# Side-chain changes in a minibinder against thioredoxin

The target was thioredoxin from Betaproteobacteria.

Target sequence: MSISPQLSPTQPAIQGVVACLCAGWCTTCEAFRPAFAALAQAHPEWRFVWVDIEDHADALETAPGGAPDIDNFPTLLLSQPGGQGFWGTILPQAPLVERLLRQGEQGRLPRLTQAGLAEVVTALAESPDCQP

Starting binder sequence: PLSPAERRRYERRERYRQKGLKQYREQIIALFERFLEAKEVSPEAREALRAQLRDEFRRARELIEQMRRDGMASERSREVLRLVDELERRLNAQ

Structure prediction before any mutation:
Amino acid sequence: MSISPQLSPTQPAIQGVVACLCAGWCTTCEAFRPAFAALAQAHPEWRFVWVDIEDHADALETAPGGAPDIDNFPTLLLSQPGGQGFWGTILPQAPLVERLLRQGEQGRLPRLTQAGLAEVVTALAESPDCQP
Amino acid sequence: PLSPAERRRYERRERYRQKGLKQYREQIIALFERFLEAKEVSPEAREALRAQLRDEFRRARELIEQMRRDGMASERSREVLRLVDELERRLNAQ
């Protein structure tokens, strides 16, 4: 039996980071997490990160200006190496996230003003409890 | 007494939970309106909405109780609890 994730080691650098900022008490977020994990498997060119804002409050406070202001959960962050990205509330639906990923791959995302937050979130990608 | 850093973290956590209460309030009202509008469309759809509402009521109460235990009870948390209690009574009467 062969499950062939990639036939070639030529896949280049990750397109960027996709993070879902949520809280443990958020039912909408918990319901979305399996779909977010499936997106991560389908899109290995992006690094998917799951961030509980209460569990990671100390890390988030290290961003310039402190932990982010979030009006609704979930909030999505996309960050690309060139400084493009997205920050905002999303409807927690896989096709909407995929649309943003495609825009990023096409160079169509605007400049991300939350660059400091993106650095913190990218570092959290290494944490075991931030996996999708 | 809390250090300044601890106070900032507490206040941030409180703000996030207040946003969560507002989100629950909006979601519960919208779901209840859909439940009322769906009375004669499909028994399965109506029962799915009823189940979803009960889950949302339970989870909203859980957040409110967590906030109470953490000293974060507020006018908003009490208002949302009253709404949840009233809508659950109405749901059970349907």
């Amino acid at each position: 039996m062969s499950i062939s994730p990639q036939l070639s080691p030529t896949q280049p650098a990750i397109q960027g980071v996709v993070a879902c900022l949520c809280a443990g008490w958020c039912t909408t977020c918990e319901a979305f997490r399996p779909a977010f994990a499936a997106l991560a498997q389908a899109h290995p060119e992006w690094r998917f990160v799951w961030v509980d804002i209460e569990d990671h409050a100390d890390a988030l406070e290290t961003a310039p200006g402190g932990a982010p202001d979030i009006d609704n959960f979930p909030t999505l962050l996309l960050s690309q190496p060139g400084g493009q990205g997205f920050w905002g509330t999303i409807l927690p639906q896989a096709p909407l996230v995929e649309r943003l990923l495609r825009q990023g791959e096409q160079g169509r995302l605007p400049r991300l003003t939350q660059a400091g937050l993106a650095e913190v979130v990218t570092a959290l990608a290494e944490s075991p409890d931030c996996q999708p | 007494p809390l250090s300044p850093a601890e106070r900032r973290r507490y206040e941030r956590r409180e703000r996030y939970r207040q946003k969560g209460l507002k989100q629950y309030r909006e979601q519960i009202i919208a779901l209840f309106e859909r439940f009322l509008e769906a009375k004669e469309v499909s028994p399965e759809a109506r029962e799915a909405l009823r189940a979803q509402l009960r889950d949302e009521f339970r989870r909203a109460r859980e957040l409110i109780e967590q906030m109470r235990r953490d000293g974060m009870a507020s006018e908003r948390s009490r208002e949302v609890l009253r709404l949840v209690d009233e809508l659950e009574r109405r749901l059970n009467a349907q």

All structures and binding effects described here came from computation, not from measurement.

## 1. R9F and R13W

R9F with R13W yielded a binder predicted to grip the target far less firmly than the starting design. Both arginines, on the binder's first helix, had formed salt bridges, R9 with target D58 and R13 with target E54. The variant could not be placed reliably, plausibly because neutral rings cannot replace that charge pairing. The starting sequence remained the working design.

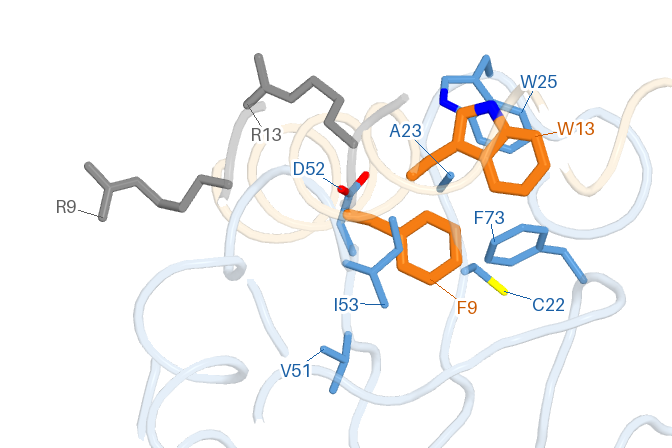
R9F and R13W laid onto the earlier pose near target W25 and I53, with old side chains gray, new ones orange and target residues blue. These views use one predicted model apiece and draw its polar contacts as dashes; the discussion ignores those that don't recur across predictions.

## 2. R12L and Y16R

The variant carrying R12L and Y16R showed a large loss of predicted affinity and was discarded. Binder R12 had paired with target E61 and hydrogen-bonded to the A67 backbone. Binder Y16 had rested against target I53, I70 and F73 while bonding to the P68 backbone. No dependable binding mode emerged, but a charged arginine probably suited that hydrophobic patch poorly.

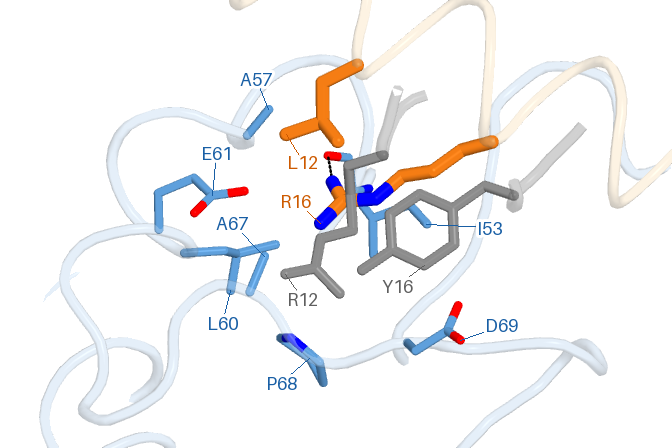
Y16R and R12L near target I53, E61, A67 and P68.

## 3. K19I, K22R and Y24F

The model indicated that K19I, K22R and Y24F strengthened the interface. Binder position 19 exchanged salt bridges with target D69 and D71 for packing against D71 and F73, while R22 newly bonded to target N72 and the D71 backbone. Binder F24 lay against target W25 and T27, giving up the tyrosine's bond to the W25 backbone. Added nonpolar contact may have helped, although no change was tested alone. This variant became the working design.

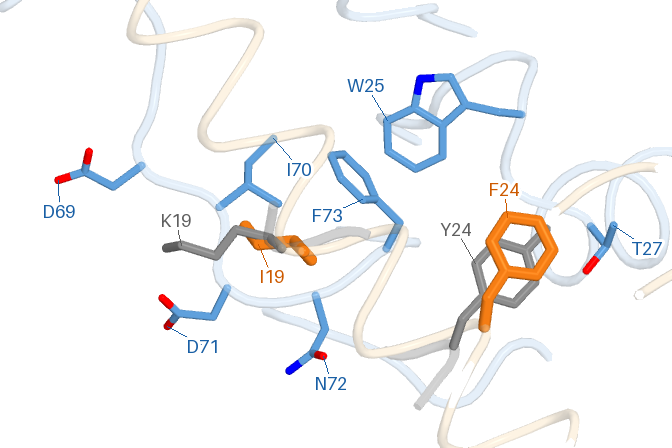
K19I and Y24F beside target W25, T27, D71 and F73.

## 4. Y16F, I19W and Q23M

Y16F, I19W and Q23M gave a binder expected to hold the target much more loosely, and were not kept. They removed the groups through which binder Y16 and Q23 had bonded to the backbones of target P68 and F73. Tryptophan may also have crowded target D71, but the modelled complex was too uncertain to show this.

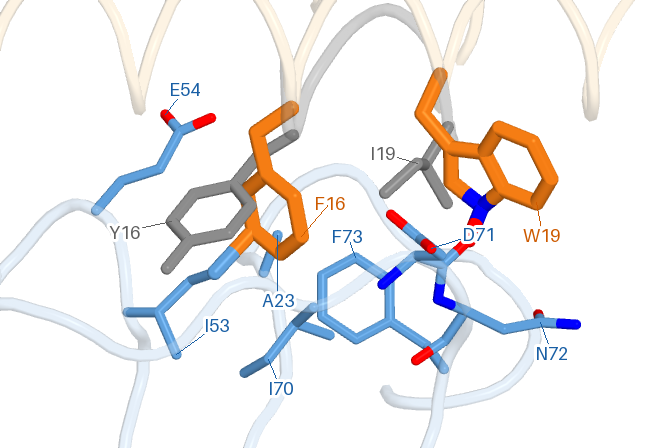
Y16F and I19W near target I53, D71 and F73.

## 5. Y16F, I19L and Q23H

Combining Y16F, I19L and Q23H brought a steep fall in predicted affinity, leaving the working design unchanged. Binder F16 still packed against target I53 and F73 but lacked the bond to P68. Binder L19 lost target F73, and H23 touched target W25 in place of N72 and F73. Packing apparently did not compensate for the missing backbone hydrogen bonds.

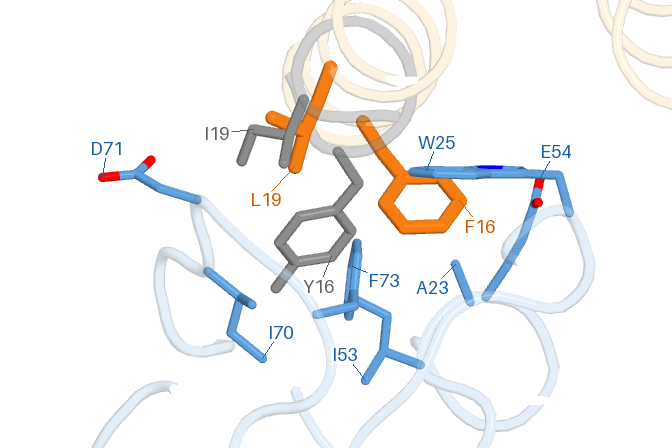
Y16F and I19L among target W25, I53, D71 and F73.

## 6. Q52L and E56R

According to the model, Q52L and E56R, both on the second helix, reinforced the interface. Binder position 52 made no lasting target contact before or after, and R56 kept the glutamate's packing against target T27 without its hydrogen bond. These contacts did not explain the gain, though a more positive binder might suit this acidic site. Both changes entered the working design.

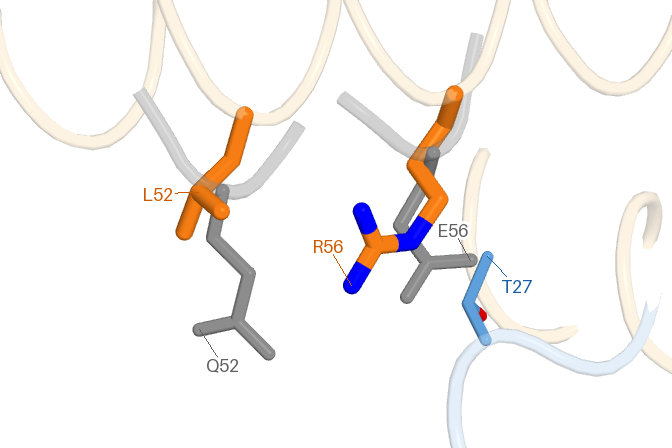
E56R and Q52L, shown with target T27.

## 7. R13L, Q23Y and F24Y

R13L, Q23Y and F24Y produced a binder predicted to grip less firmly, and were dropped. Binder L13 still touched target E54, and Y24 regained the bond to the target W25 backbone. Binder Y23, however, left target N72 and F73 for the stretch from W25 to T28. Its new hydrogen bonds may have been worth less than the glutamine's.

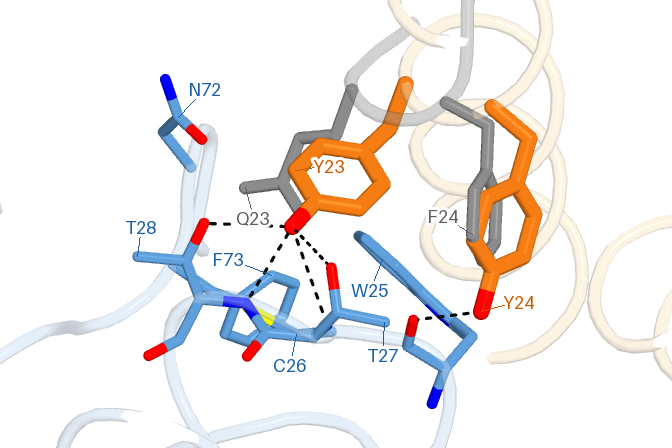
Q23Y and F24Y near target W25, T27, T28 and F73.

## 8. I19V and R59M

The variant with I19V and R59M lost predicted affinity and was set aside. The shorter valine no longer reached target I70, while methionine packed against target W25 and T27 but forfeited the arginine's salt bridge to E30. Either loss could have been responsible.

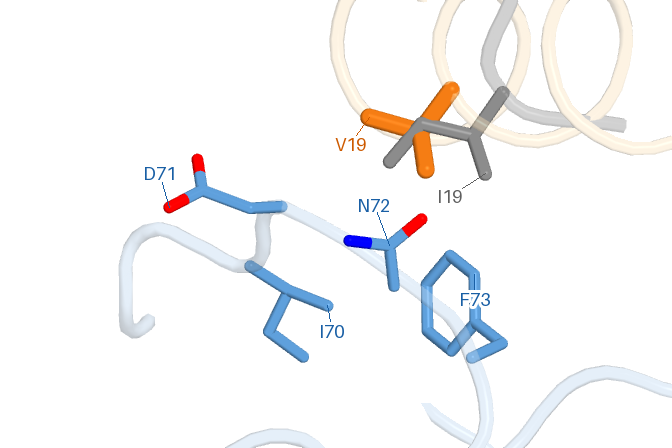
I19V beside target I70, D71, N72 and F73.

## 9. R9Y, R13E and Q27M

In the model, R9Y, R13E and Q27M greatly weakened the interface, so none was retained. Binder R9 had paired with target D58, and binder Q27 had bonded to target T27. No trustworthy placement resulted, but a glutamate at position 13 would be expected to repel the neighbouring target E54.

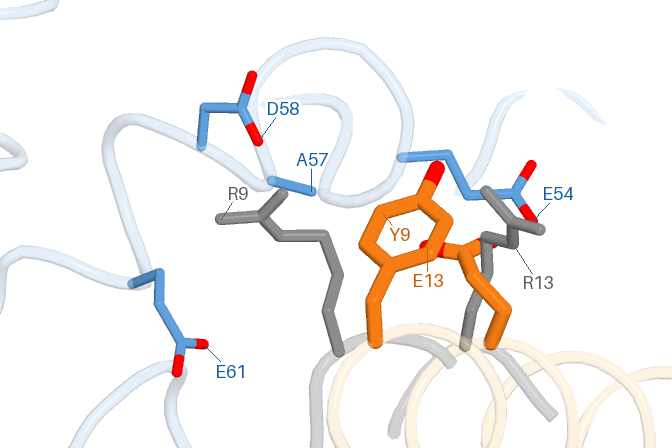
R13E and R9Y near target E54, D58 and E61.

## 10. R12K, Q23H and L63H

R12K, Q23H and L63H yielded a binder with a far weaker computed grip, and the working design stood. Binder K12 kept the salt bridge to target D69 but not to E61, and binder H23 lost the bond to the target F73 backbone. Binder H63 still touched target W25, although its polar ring may have suited tryptophan less than leucine had.

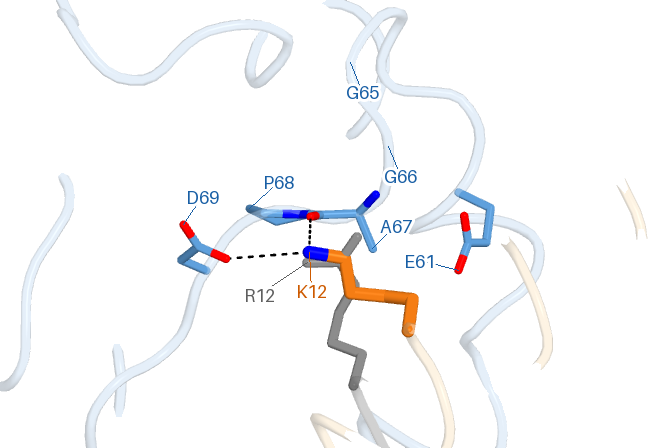
R12K beside target E61, A67 and D69.

## 11. Y16F, I19L and Q23N

With Y16F, I19L and Q23N, predicted affinity dropped sharply, and the variant was rejected. Binder F16 retained only target I53, while L19 and N23 touched target W25 instead of the loop spanning I70 to F73. Removing the tyrosine hydroxyl, altering the isoleucine's branching and shortening the amide seemed jointly to release that loop.

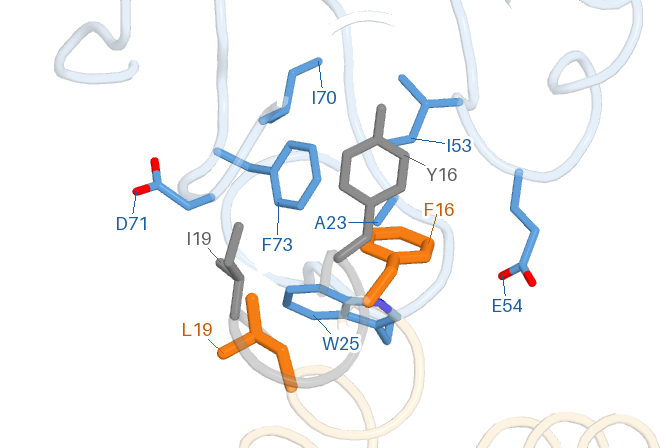
Y16F and I19L near target W25, I53, I70 and F73.

## 12. Q27M, L63S and Q66E

Modelling suggested that Q27M, L63S and Q66E severely weakened the interface, and they were abandoned. Binder Q27 had bonded to target T27, while L63 had covered target W25 and Q66 had only grazed it. With no reliable structure for the variant, poor cover of that tryptophan by the small serine remained one possible cause.

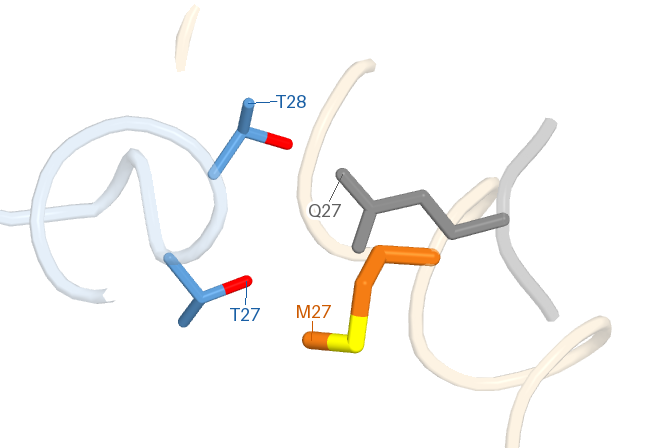
Q27M near target T27 and T28.

## 13. Y16F, F24Y and L63R

Y16F, F24Y and L63R gave a binder predicted to hold far less tightly, and were not adopted. Its position on the target was unresolved. Binder F24 and L63 had both lain against target W25, so added polarity there may have compounded the loss of the Y16 bond to target P68.

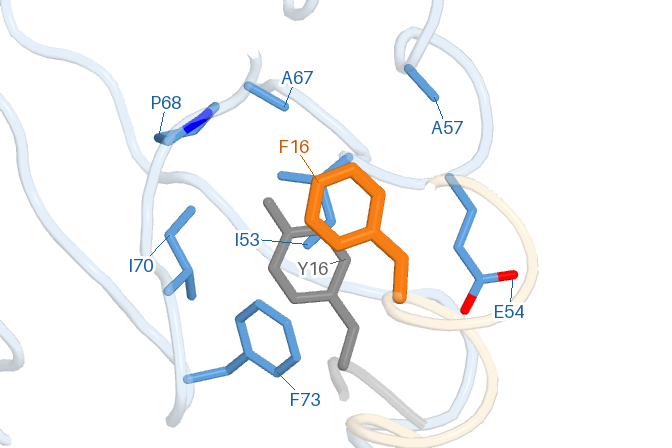
Y16F near target I53, P68, I70 and F73.

## 14. Y16F, F24L and L63D

The variant bearing Y16F, F24L and L63D suffered a large predicted affinity loss and was discarded. No convincing complex formed in the model. Besides lacking the Y16 hydroxyl, it lost the ring that had met target W25 and T27, and its aspartate was probably a poor partner for W25.

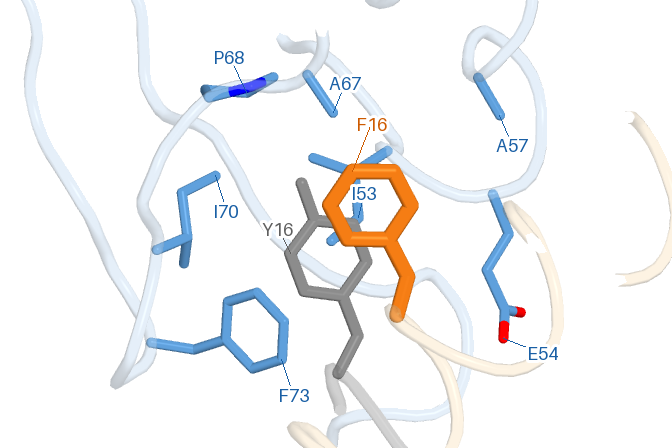
Y16F, shown with target I53, A67 and P68.

## 15. Y16V and Q23L

The model found that Y16V and Q23L weakened the interface substantially, and neither was kept. Binder V16 touched target W25, I53 and F73 but no longer I70 or P68. Binder L23 merely brushed target N72, having no amide to bond with it or with F73. Hydrophobic side chains alone seemed insufficient along this loop.

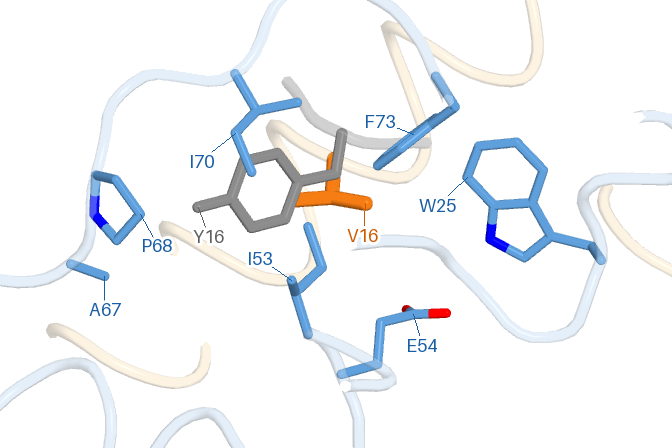
Y16V among target W25, I53, P68 and F73.

## 16. R13F, R25A and Q27N

R13F, R25A and Q27N yielded a binder predicted to grip more firmly, which became the working design. Binder F13 kept the arginine's contact with target E54 and added A57, and binder R9 gained a salt bridge to target E61. Binder position 25 had no persistent contact in either form, and N27 lost the glutamine's bond to target T27. The ring's packing was a plausible, though not isolated, source of the gain.

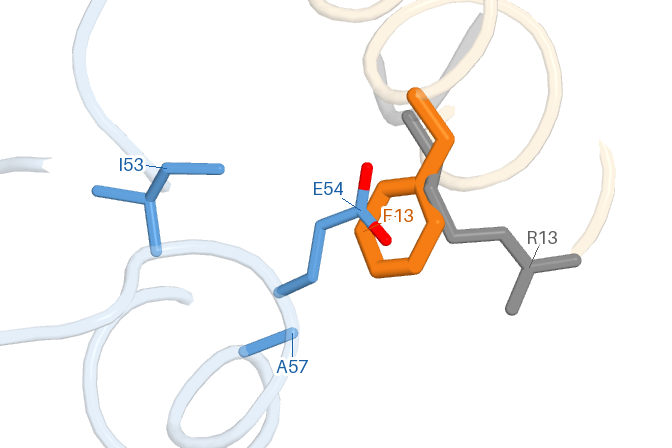
R13F beside target I53, E54 and A57.

## 17. F13Y and Q66R

F13Y with Q66R lowered predicted affinity, and the variant was not carried forward. Binder Y13 added packing and a backbone hydrogen bond with target I53, while R66 formed a salt bridge with target E54, which the glutamine had scarcely reached. These additions did not explain the decline, although binder R9 did lose its salt bridge to target E61.

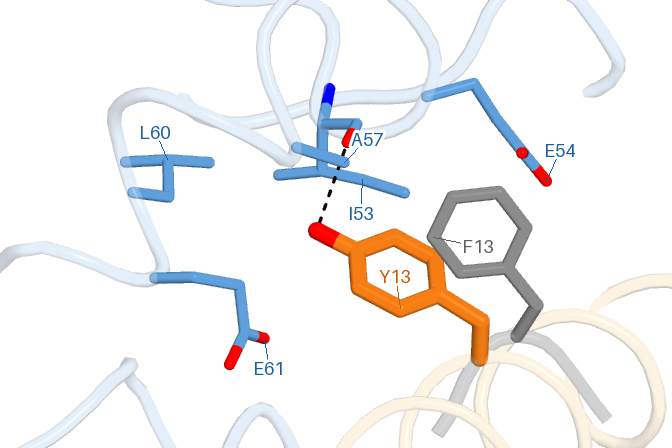
F13Y beside target I53, E54, A57 and E61.

## 18. R9P, I19A and L63M

As modelled, R9P, I19A and L63M left the interface much weaker, and were rejected. The binding geometry was uncertain. Proline removed the charge that had paired with target D58 and E61 and may have distorted the first helix. Alanine offered little bulk against target F73, and methionine's fit against target W25 could not be judged.

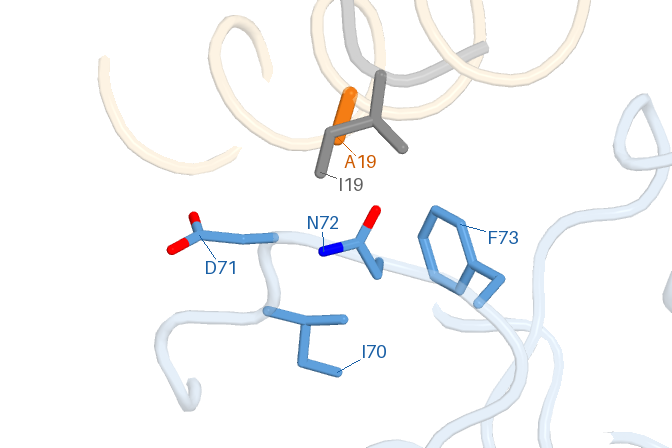
I19A near target D71, N72 and F73.

## The final design and the target's preferences

The best design was variant 16, which carried R13F, K19I, K22R, Y24F, R25A, Q27N, Q52L and E56R. It was predicted to bind far better than the starting design, with a confidently modelled interface.

Final binder sequence: PLSPAERRRYERFERYRQIGLRQFAENIIALFERFLEAKEVSPEAREALRALLRDRFRRARELIEQMRRDGMASERSREVLRLVDELERRLNAQ

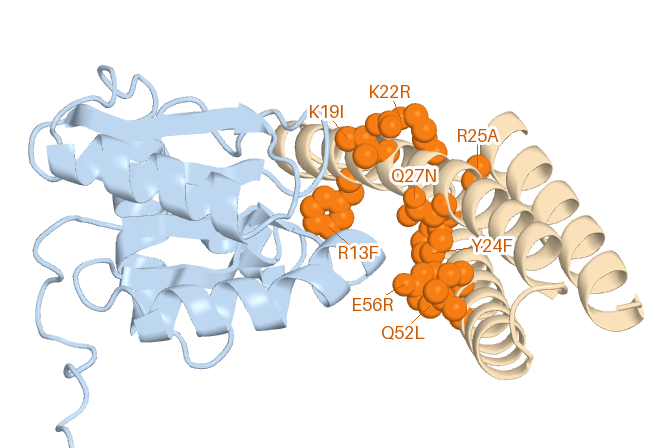
The final complex, with the target pale blue, the binder pale orange and side chains that differ from the start as orange spheres.

Because changes were always combined, preferences at single positions remained inferences. The predictions favored binder arginines facing the target's acids: R9 at D58 and E61, R12 at E61, R59 at E30, and R17, which was never varied, at E54. Along the target loop from P68 to F73, they favored binder Y16 and Q23, whose polar groups bonded to the backbone, with hydrophobic I19 between them. Every variant that replaced any of these three fared worse.

Elsewhere, the predictions favored binder F13 against target E54 and A57, binder F24 and R56 against target T27, and nonpolar binder L63 against target W25. They argued against adding acidic residues near this acidic site, removing the charge at binder positions 9 and 12, making position 63 polar, or trading the loop's backbone hydrogen bonds for packing alone.